Mutational analysis of a minibinder designed against CheD

The target is CheD from Desulfuromonadales, a probable chemoreceptor glutamine deamidase. Its site consists mainly of loops, which combine glycine-rich backbone, hydrophobic side chains and several basic residues.

Target sequence: MNQRLRIGIAEMHCARAPGLLVTHGLGSCLGITLYDATAKIGAMAHTLLPEPRPGEEPTRPAKFVVTAVEQMLVELAGMGVVRERLVAKLVGGANMFVALQPPSRELIGERNARAARETLAALNIPLVGEDTGGEHGRSAEFDLSTGDVRIRTLRARDCRAVL

Starting sequence of the 90-residue helical binder: MVEKLLDLLKEIMDKYDVEEKKQKDYIEDANDLARISKEHGDELGVAVNLKNWIAPAAAVIVAAKGLPEKYDKTFDYIEEVGKEVKKEIN

Predicted starting complex, target first:
């Protein structure tokens, strides 16, 4: 039986194929997937902020990009993933309100995407797909059997993509 | 100005009967987002960052209640409140 598991804000899940990991409501939040295509084991997190504040001990590690990636790696290792086979994909990090004259500085969505790129690079995990930035919110569906991340926009008029 | 956006989030959560623990998590997350935004920007940037989280959070909330058709109206309301907040900043 194929599992379809919904991942909420500041949540994460690791699973074996077959099945779908699904998250909704990616605006400035960043969806992160990690996948071992040989083992057919992967993880998805719905993150909110780049990193915890100094001295903060997060009760929900998936709230932060840095701690979400770290925690996903710990859990995937316990499931038999080969670290060197992991690849990553990113979805989200948008600014849905550009008509309000966005500031000249980097917004939280952009900071989340940058933190993910930097964290993955430091860990030598290849980023093989990215649909970040832009002006639309997204939902993402991660197929554990194929590694595909299917993207839908939050509003009915927007398009879909597959990473 | 931030308080208006936090009140909006509370209003949405109350309207859709979001459970108390989830409401506390959402408010904590909104406050953290506002605080981090203030460290690196102006008041308009803080408002934009909060809206970019509140709008998709509303999508999660209405979908969880089986009411995804409510999202477009909720988004429009969030956008209107954001325009009001922008006026107060300037």
């Amino acid at each position: 039986m194929n599992q379809r598991l919904r991942i909420g804000i500041a949540e994460m899940h690791c699973a074996r194929a077959p099945g779908l990991l699904v998250t909704h409501g990616l605006g400035s939040c960043l969806g992160i997937t990690l996948y071992d295509a040989t083992a057919k084991i992967g993880a998805m997190a719905h993150t909110l902020l780049p990193e915890p504040r100094p001295g903060e001990e997060p009760t929900r590690p998936a709230k932060f990009v840095v701690t979400a990636v770290e925690q996903m790696l710990v859990e995937l290792a316990g499931m038999g993933v080969v670290r060197e086979r992991l690849v990553a994909k990113l979805v989200g990090g948008a600014n849905m309100f550009v008509a309000l004259q966005p500031p000249s500085r980097e917004l939280i969505g952009e900071r989340n995407a940058r933190a993910a790129r930097e964290t993955l690079a430091a860990l030598n995990i290849p980023l093989v797909g990215e649909d970040t930035g832009g002006e639309h919110g997204r939902s993402a569906e991660f197929d554990l059997s194929t590694g595909d991340v299917r993207i839908r926009t939050l509003r009915a008029r927007d398009c879909r993509a597959v990473l | 100005m931030v308080e208006k956006l936090l009140d909006l989030l509370k209003e949405i959560m109350d309207k859709y009967d979001v459970e108390e623990k989830k409401q506390k998590d959402y408010i904590e997350d909104a406050n953290d987002l506002a605080r981090i935004s203030k460290e690196h920007g102006d008041e308009l940037g803080v408002a934009v960052n909060l809206k970019n989280w509140i709008a998709p959070a509303a999508a999660v909330i209405v979908a969880a209640k089986g009411l995804p058709e409510k999202y477009d109206k909720t988004f429009d309301y969030i956008e209107e409140v954001g325009k009001e907040v922008k006026k107060e900043i300037n």

All structures and outcomes here are computed, not measured, with binding predicted from how a model scores the interface. Each variant is made from, and compared with, the best design so far, called the baseline. Mutated residues always belong to the binder.

1. Asp42 to Glu, Leu44 to Phe and Asn49 to Tyr are combined. The first two graze target Arg105 and Leu100, while Asn49 rests against target Ile108 and hydrogen-bonds to its backbone. The variant is far inferior by the score and has no reliable pose. Losing that bond may contribute, although no mutation is isolated.

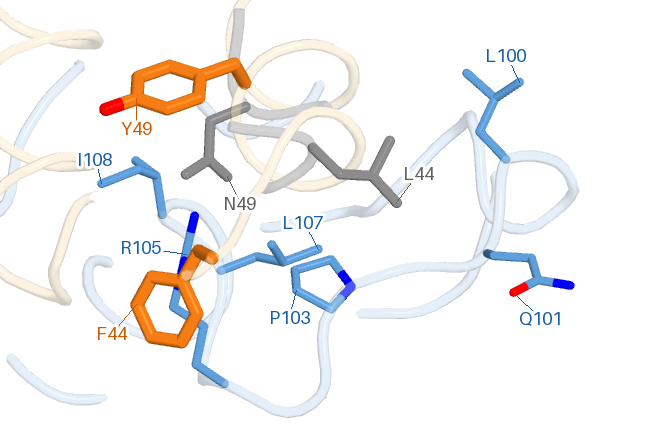
Asn49 to Tyr and Leu44 to Phe, overlaid on the baseline pose (old side chains gray, new orange), with target Leu100 and Ile108 in blue. These views use one predicted model apiece and draw its polar contacts as dashes; only those that persist from model to model count as bonds in the text.

2. Asp32 to Gln removes a salt bridge to target Lys63 and a like-charge pairing with Glu56, while Ala59 to Gln enlarges a residue touching target Leu154. Together they are expected to hurt greatly. The binder's placement becomes uncertain, perhaps through lost attraction or crowding.

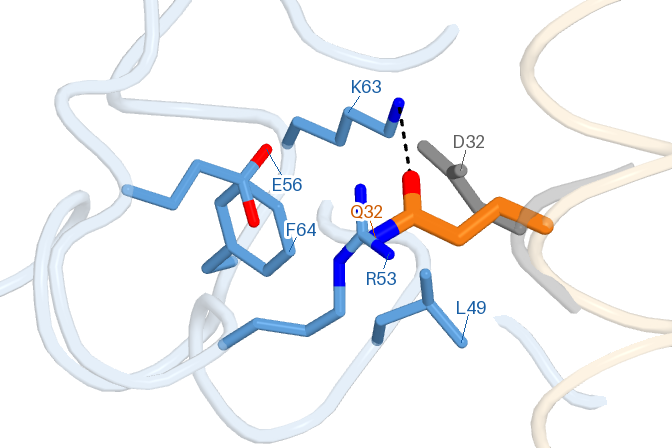
Asp32 to Gln near target Arg53, Glu56 and Lys63.

3. Glu28 to Gln accompanies Val48 to Arg. Glu28 lightly contacts target Arg60 and Lys63, and Val48 lies against target Leu107. By the score, the result is inferior. No dependable pose emerges, but arginine plausibly suits that hydrophobic neighbor poorly.

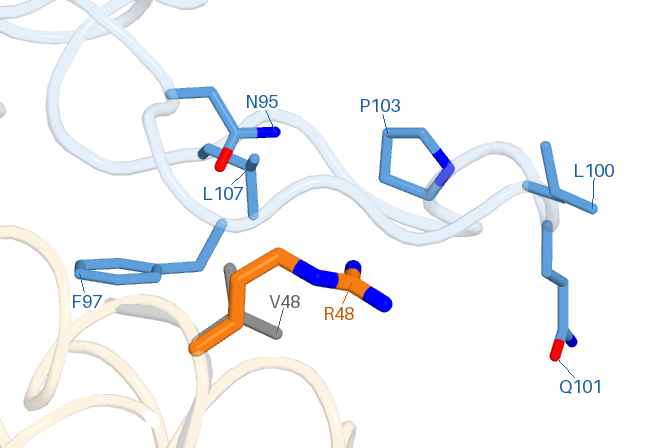
Val48 to Arg near target Leu100 and Leu107.

4. Arg35 to Glu reverses a helix 2 charge lying against target Arg53. The score is essentially unchanged. Binder Glu35 and Asp32 both form salt bridges with that arginine, but exposed ion pairs compete with water, which may explain the small effect.

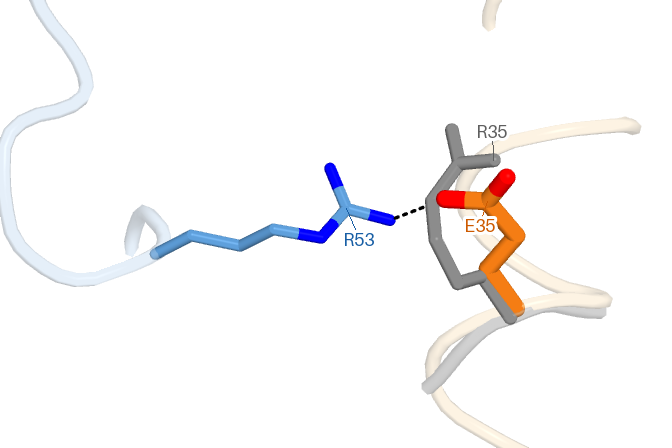
Arg35 to Glu beside target Arg53.

5. Ser37 to Asn, Tyr71 to Glu and Glu79 to Ala alter marginal contacts with target Ile108 and Leu154 and a firmer one with Phe97, respectively. The combination is expected to hurt. Glu71 pairs with target Arg4 and Arg6, Ala79 meets target Leu154, and binder Lys22 loses its bridge to target Glu11, suggesting a shift to a less favorable pose.

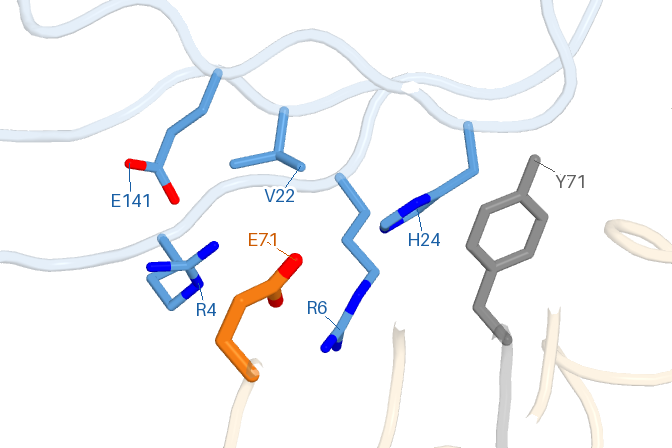
Tyr71 to Glu near target Arg4 and Arg6, with the old binder overlaid on the new pose.

6. Asp25 to Arg and Glu28 to Lys reverse charges beside target Arg60, while Phe75 to Ala removes a ring from against target Arg155. This variant is far inferior by the score. It cannot be placed confidently; repulsion and lost packing are both plausible causes.

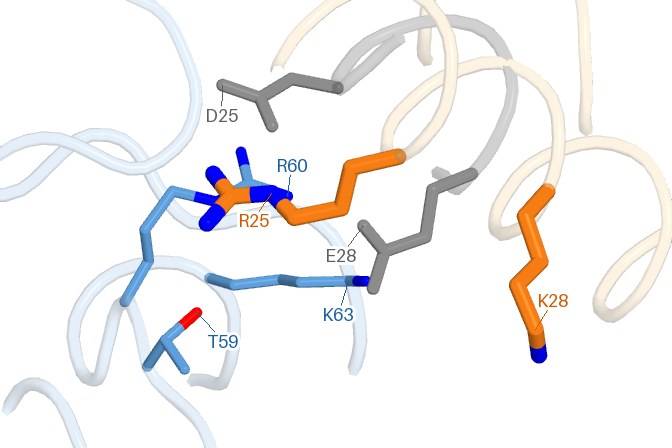
Asp25 to Arg and Glu28 to Lys, overlaid on the baseline pose near target Arg60 and Lys63.

7. Gly41 to Leu changes a loop residue grazing target Arg105, and Pro56 to Ile a helix 3 residue seated on target Gly25, Gly27 and Met96. The pair is expected to hurt severely. Without a reliable pose, loop strain cannot be distinguished from crowding at the interface.

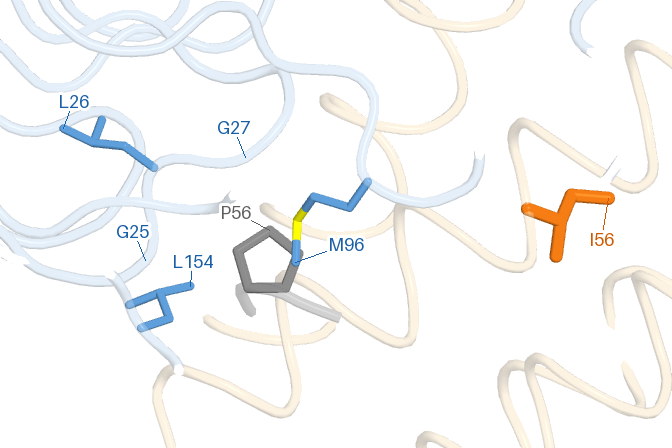
Pro56 to Ile, overlaid on the baseline pose near target Gly25, Gly27 and Met96.

8. Arg35 to Gln neutralizes the charge beside target Arg53, and Asp72 to Tyr removes a salt bridge to target Arg155. The variant scores about level with the baseline. Gln35 still touches Arg53, and Tyr72 meets target Leu154 and Arg157, so gains may offset the lost bridge.

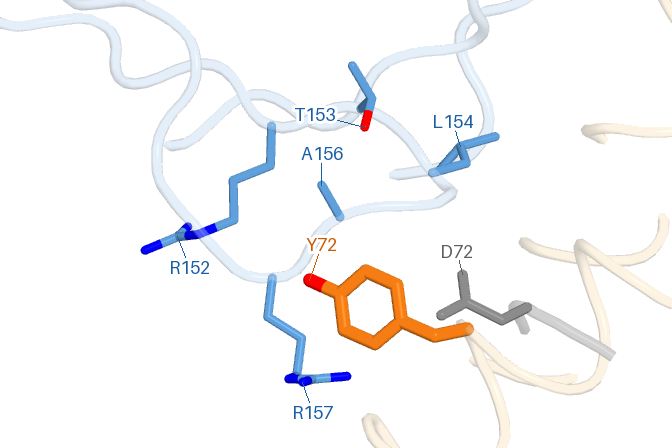
Asp72 to Tyr near target Leu154 and Arg157, with the old binder overlaid on the new pose.

9. Trp53 to Phe shrinks a helix 3 aromatic touching target Leu48. Superior by the score, this variant becomes the baseline. Phe53 keeps that contact and adds target Ile9, suggesting that the smaller ring fits this hydrophobic patch better.

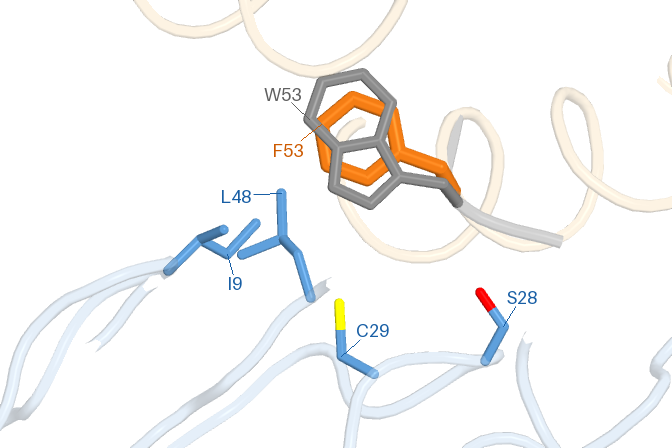
Trp53 to Phe near target Ile9 and Leu48.

10. Pro56 to Val replaces the ring resting on target Gly25, Gly27 and Met96. Predicted binding hardly changes. Valine keeps the glycine contacts and exchanges Met96 for target Ile9 and Cys29, apparently an even trade.

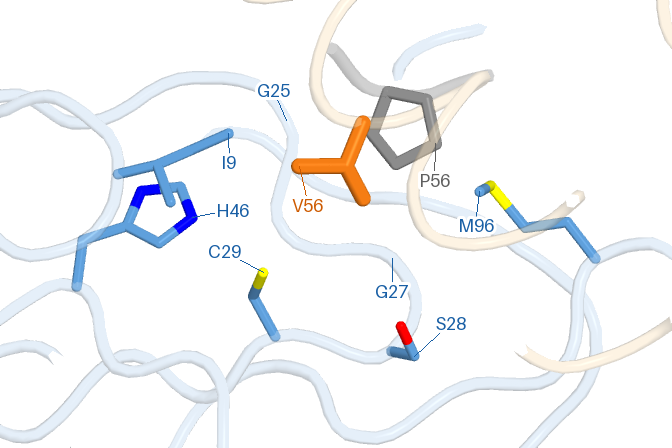
Pro56 to Val near target Ile9, Gly25, Gly27 and Cys29.

11. Asn52 to Thr comes with Lys86 to Trp. Asn52 hydrogen-bonds to target Ser28, Asn95 and Met96, while Lys86 touches target Leu100. These mutations are expected to hurt greatly. The pose is unresolved, but the shorter threonine may fail to reach asparagine's partners.

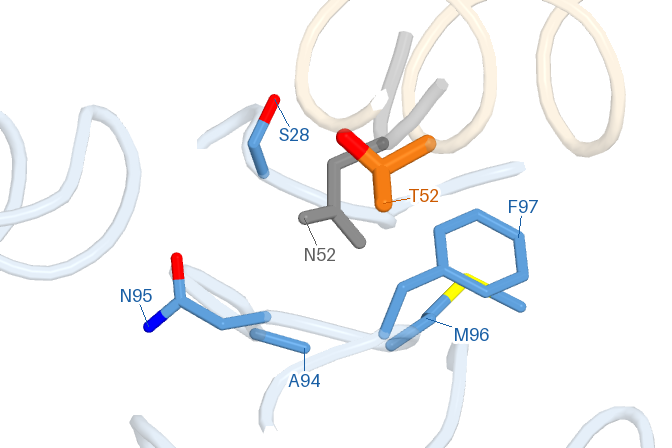
Asn52 to Thr near target Ser28, Asn95 and Met96.

12. Tyr26 to Ile and Glu79 to Asn change residues that brush target Ile9 and Phe97, respectively. The variant is inferior by the score. Ile26 has no persistent contact, whereas Asn79 settles against Phe97; these modest changes do not clearly explain the decline.

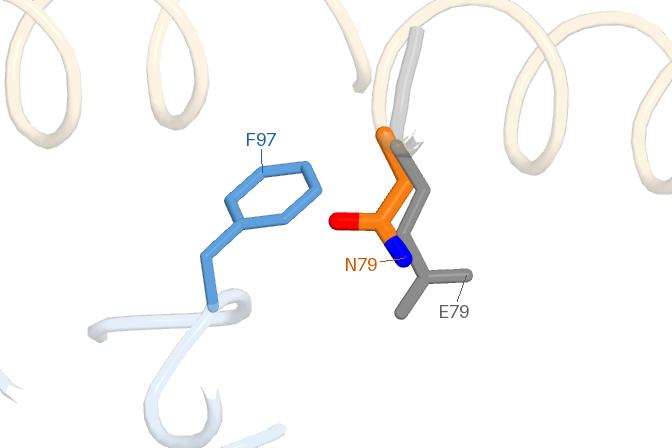
Glu79 to Asn beside target Phe97.

13. Asn52 to Val, Ala59 to Leu and Asp76 to Trp affect, in turn, the hydrogen bonds around target Asn95, the contact with Leu154 and a salt bridge to Arg155. The score marks this variant as far inferior. No credible pose results, possibly because hydrophobic side chains cannot replace those polar interactions.

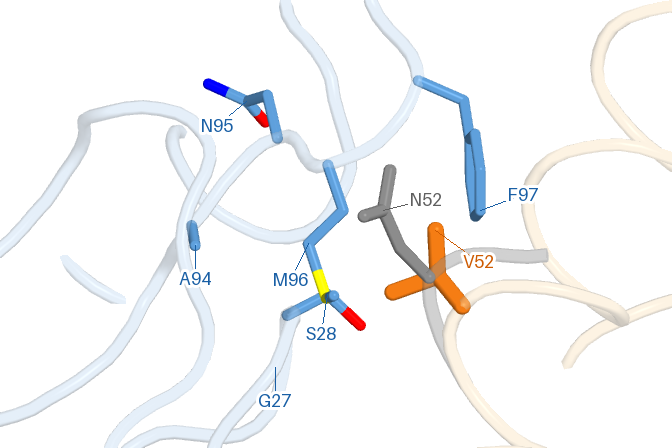
Asn52 to Val near target Asn95, Met96 and Phe97.

14. Asn49 to Trp replaces the hydrogen-bond partner of target Ile108, and Asp72 to Gln neutralizes a partner of target Arg155. They are expected to hurt substantially. Placement is uncertain; as in variant 1, a bulky aromatic at position 49 may fit poorly.

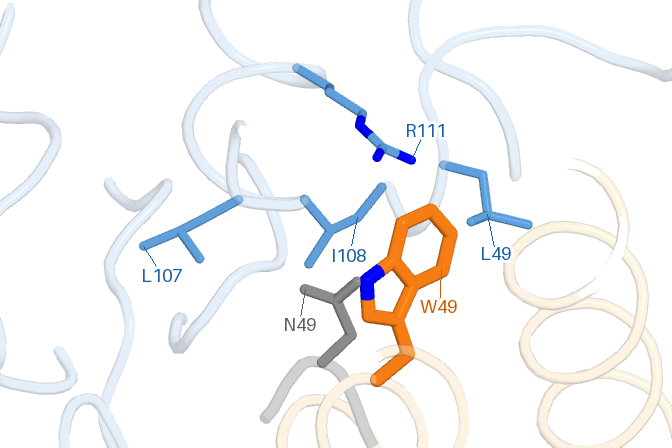
Asn49 to Trp near target Leu107, Ile108 and Arg111.

15. Glu28 to Asp shortens an acid that forms a salt bridge with target Arg60 in this baseline. The predicted effect is negligible. Asp28 only skims target Lys63, which suggests that the bridge contributes little.

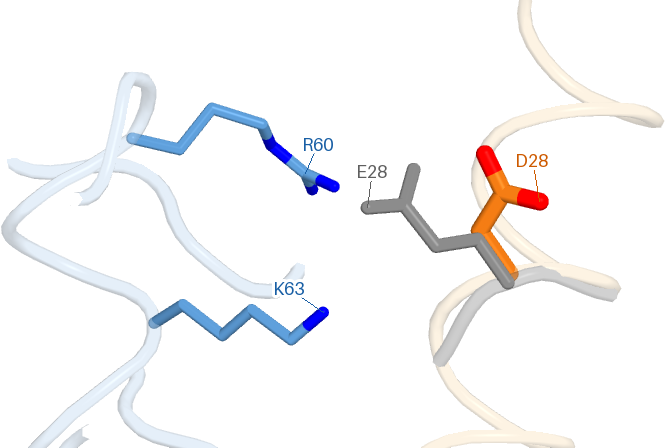
Glu28 to Asp near target Arg60 and Lys63.

16. Lys51 to Leu and Ala63 to His both lie in helix 3, where Lys51 contacts target Phe97 and Leu100 and Ala63 grazes target His24. The variant is far superior by the score, and both mutations join the baseline. Leu51 and binder Ile78 rest against Phe97, while His63 has no lasting contact. A more hydrophobic surround for that ring is the likely benefit, though neither mutation is tested alone.

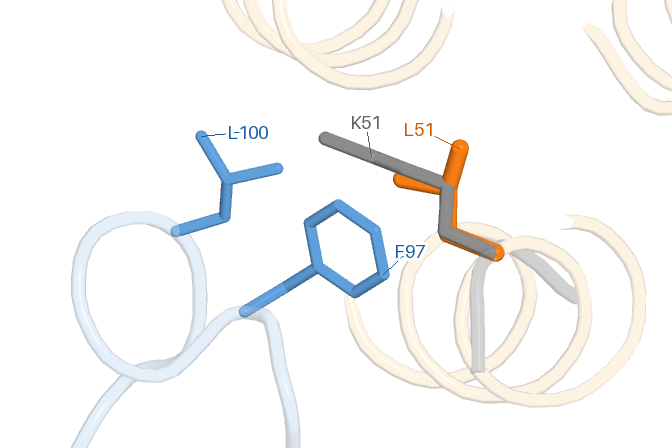
Lys51 to Leu near target Phe97 and Leu100.

17. Ile36 to Tyr, Pro56 to Asp and Ile78 to Leu alter the contacts with target Leu49, with Gly25, Gly27 and Met96, and with Phe97, respectively. The set is expected to help greatly and is carried forward. Tyr36 spans target Leu49, Pro50, Ile108 and Arg111, Asp56 hydrogen-bonds to the backbone of target Gly27, Ser28 and Cys29, and Leu78 stays on Phe97. Consecutive backbone amides can cradle a carboxylate, so both these bonds and tyrosine's broader packing may contribute.

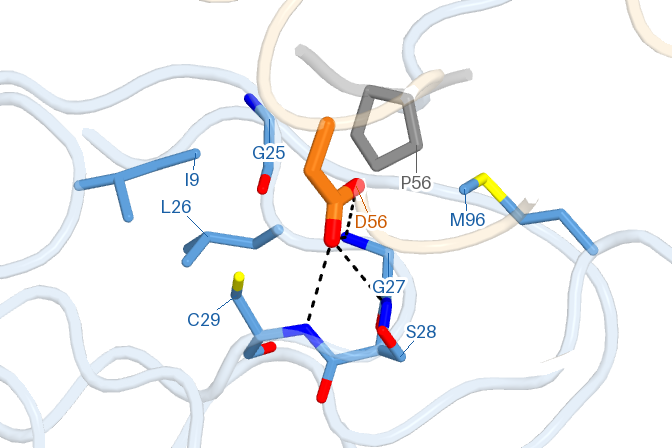
Pro56 to Asp near target Gly27, Ser28 and Cys29.

18. Asn52 to Trp, Phe75 to Ile and Lys83 to Leu are combined. Asn52 hydrogen-bonds to target Asn95 and Met96, Phe75 touches target Met96, Phe97 and Arg155, and Lys83 brushes target Leu100. By the score, the variant is far inferior. Ile75 keeps the same partners and Leu83 meets Leu100. Trp52 touches more residues but loses the Asn95 bond, and binder Leu33 and Asn49 lose interactions with target Ile108, suggesting that its bulk displaces neighbors.

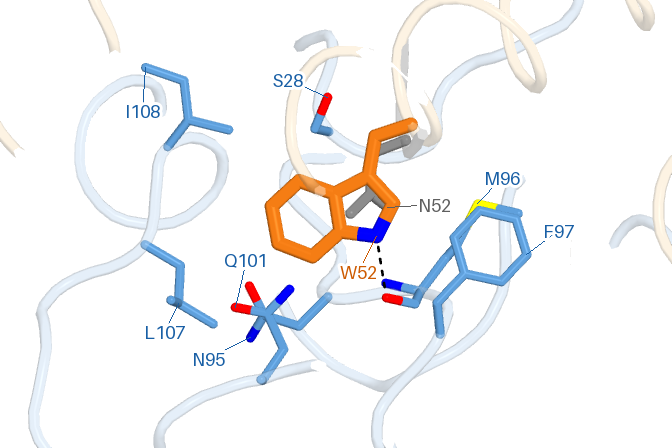
Asn52 to Trp near target Asn95, Met96 and Ile108.

The best design is variant 17, far superior to the start by the score. It carries Ile36 to Tyr, Lys51 to Leu, Trp53 to Phe, Pro56 to Asp, Ala63 to His and Ile78 to Leu, and its interface is confidently predicted.

Final sequence: MVEKLLDLLKEIMDKYDVEEKKQKDYIEDANDLARYSKEHGDELGVAVNLLNFIADAAAVIVHAKGLPEKYDKTFDYLEEVGKEVKKEIN

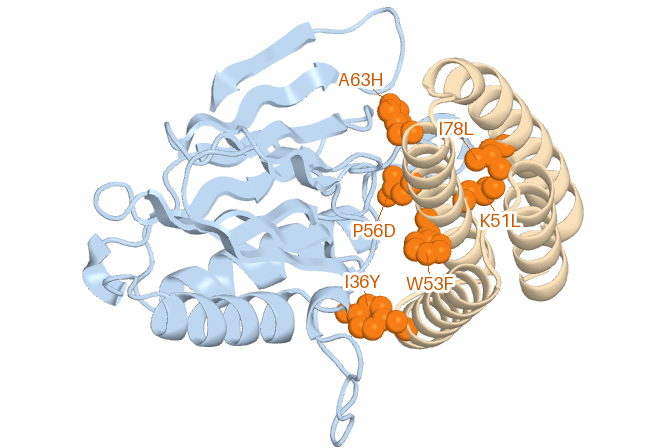
The final complex, with the target pale blue, the binder pale orange and side chains that differ from the start as orange spheres.

The predictions favor a binder whose helix 3 offers compact polar side chains to the target's loops: Asn49 for the Ile108 backbone, Asn52 for Asn95 and Met96, and Asp56 for the backbone from Gly27 to Cys29. Around these they favor hydrophobic packing, with Phe53 on target Ile9 and Leu48, Tyr36 across target Leu49 and Ile108, and Leu51, Phe75 and Leu78 around target Phe97. Binder acids at 29 and 32 complement target Lys63, and those at 72 and 76 complement target Arg155, although extra salt bridges to target Arg53 bring no predicted gain.

The predictions disfavor variants that replace Asn52, put aromatics at 49, enlarge Ala59, or introduce positive charge at 25, 28 or 48. These cautions all rest on combined mutations, and of the retained changes only Trp53 to Phe is assessed alone.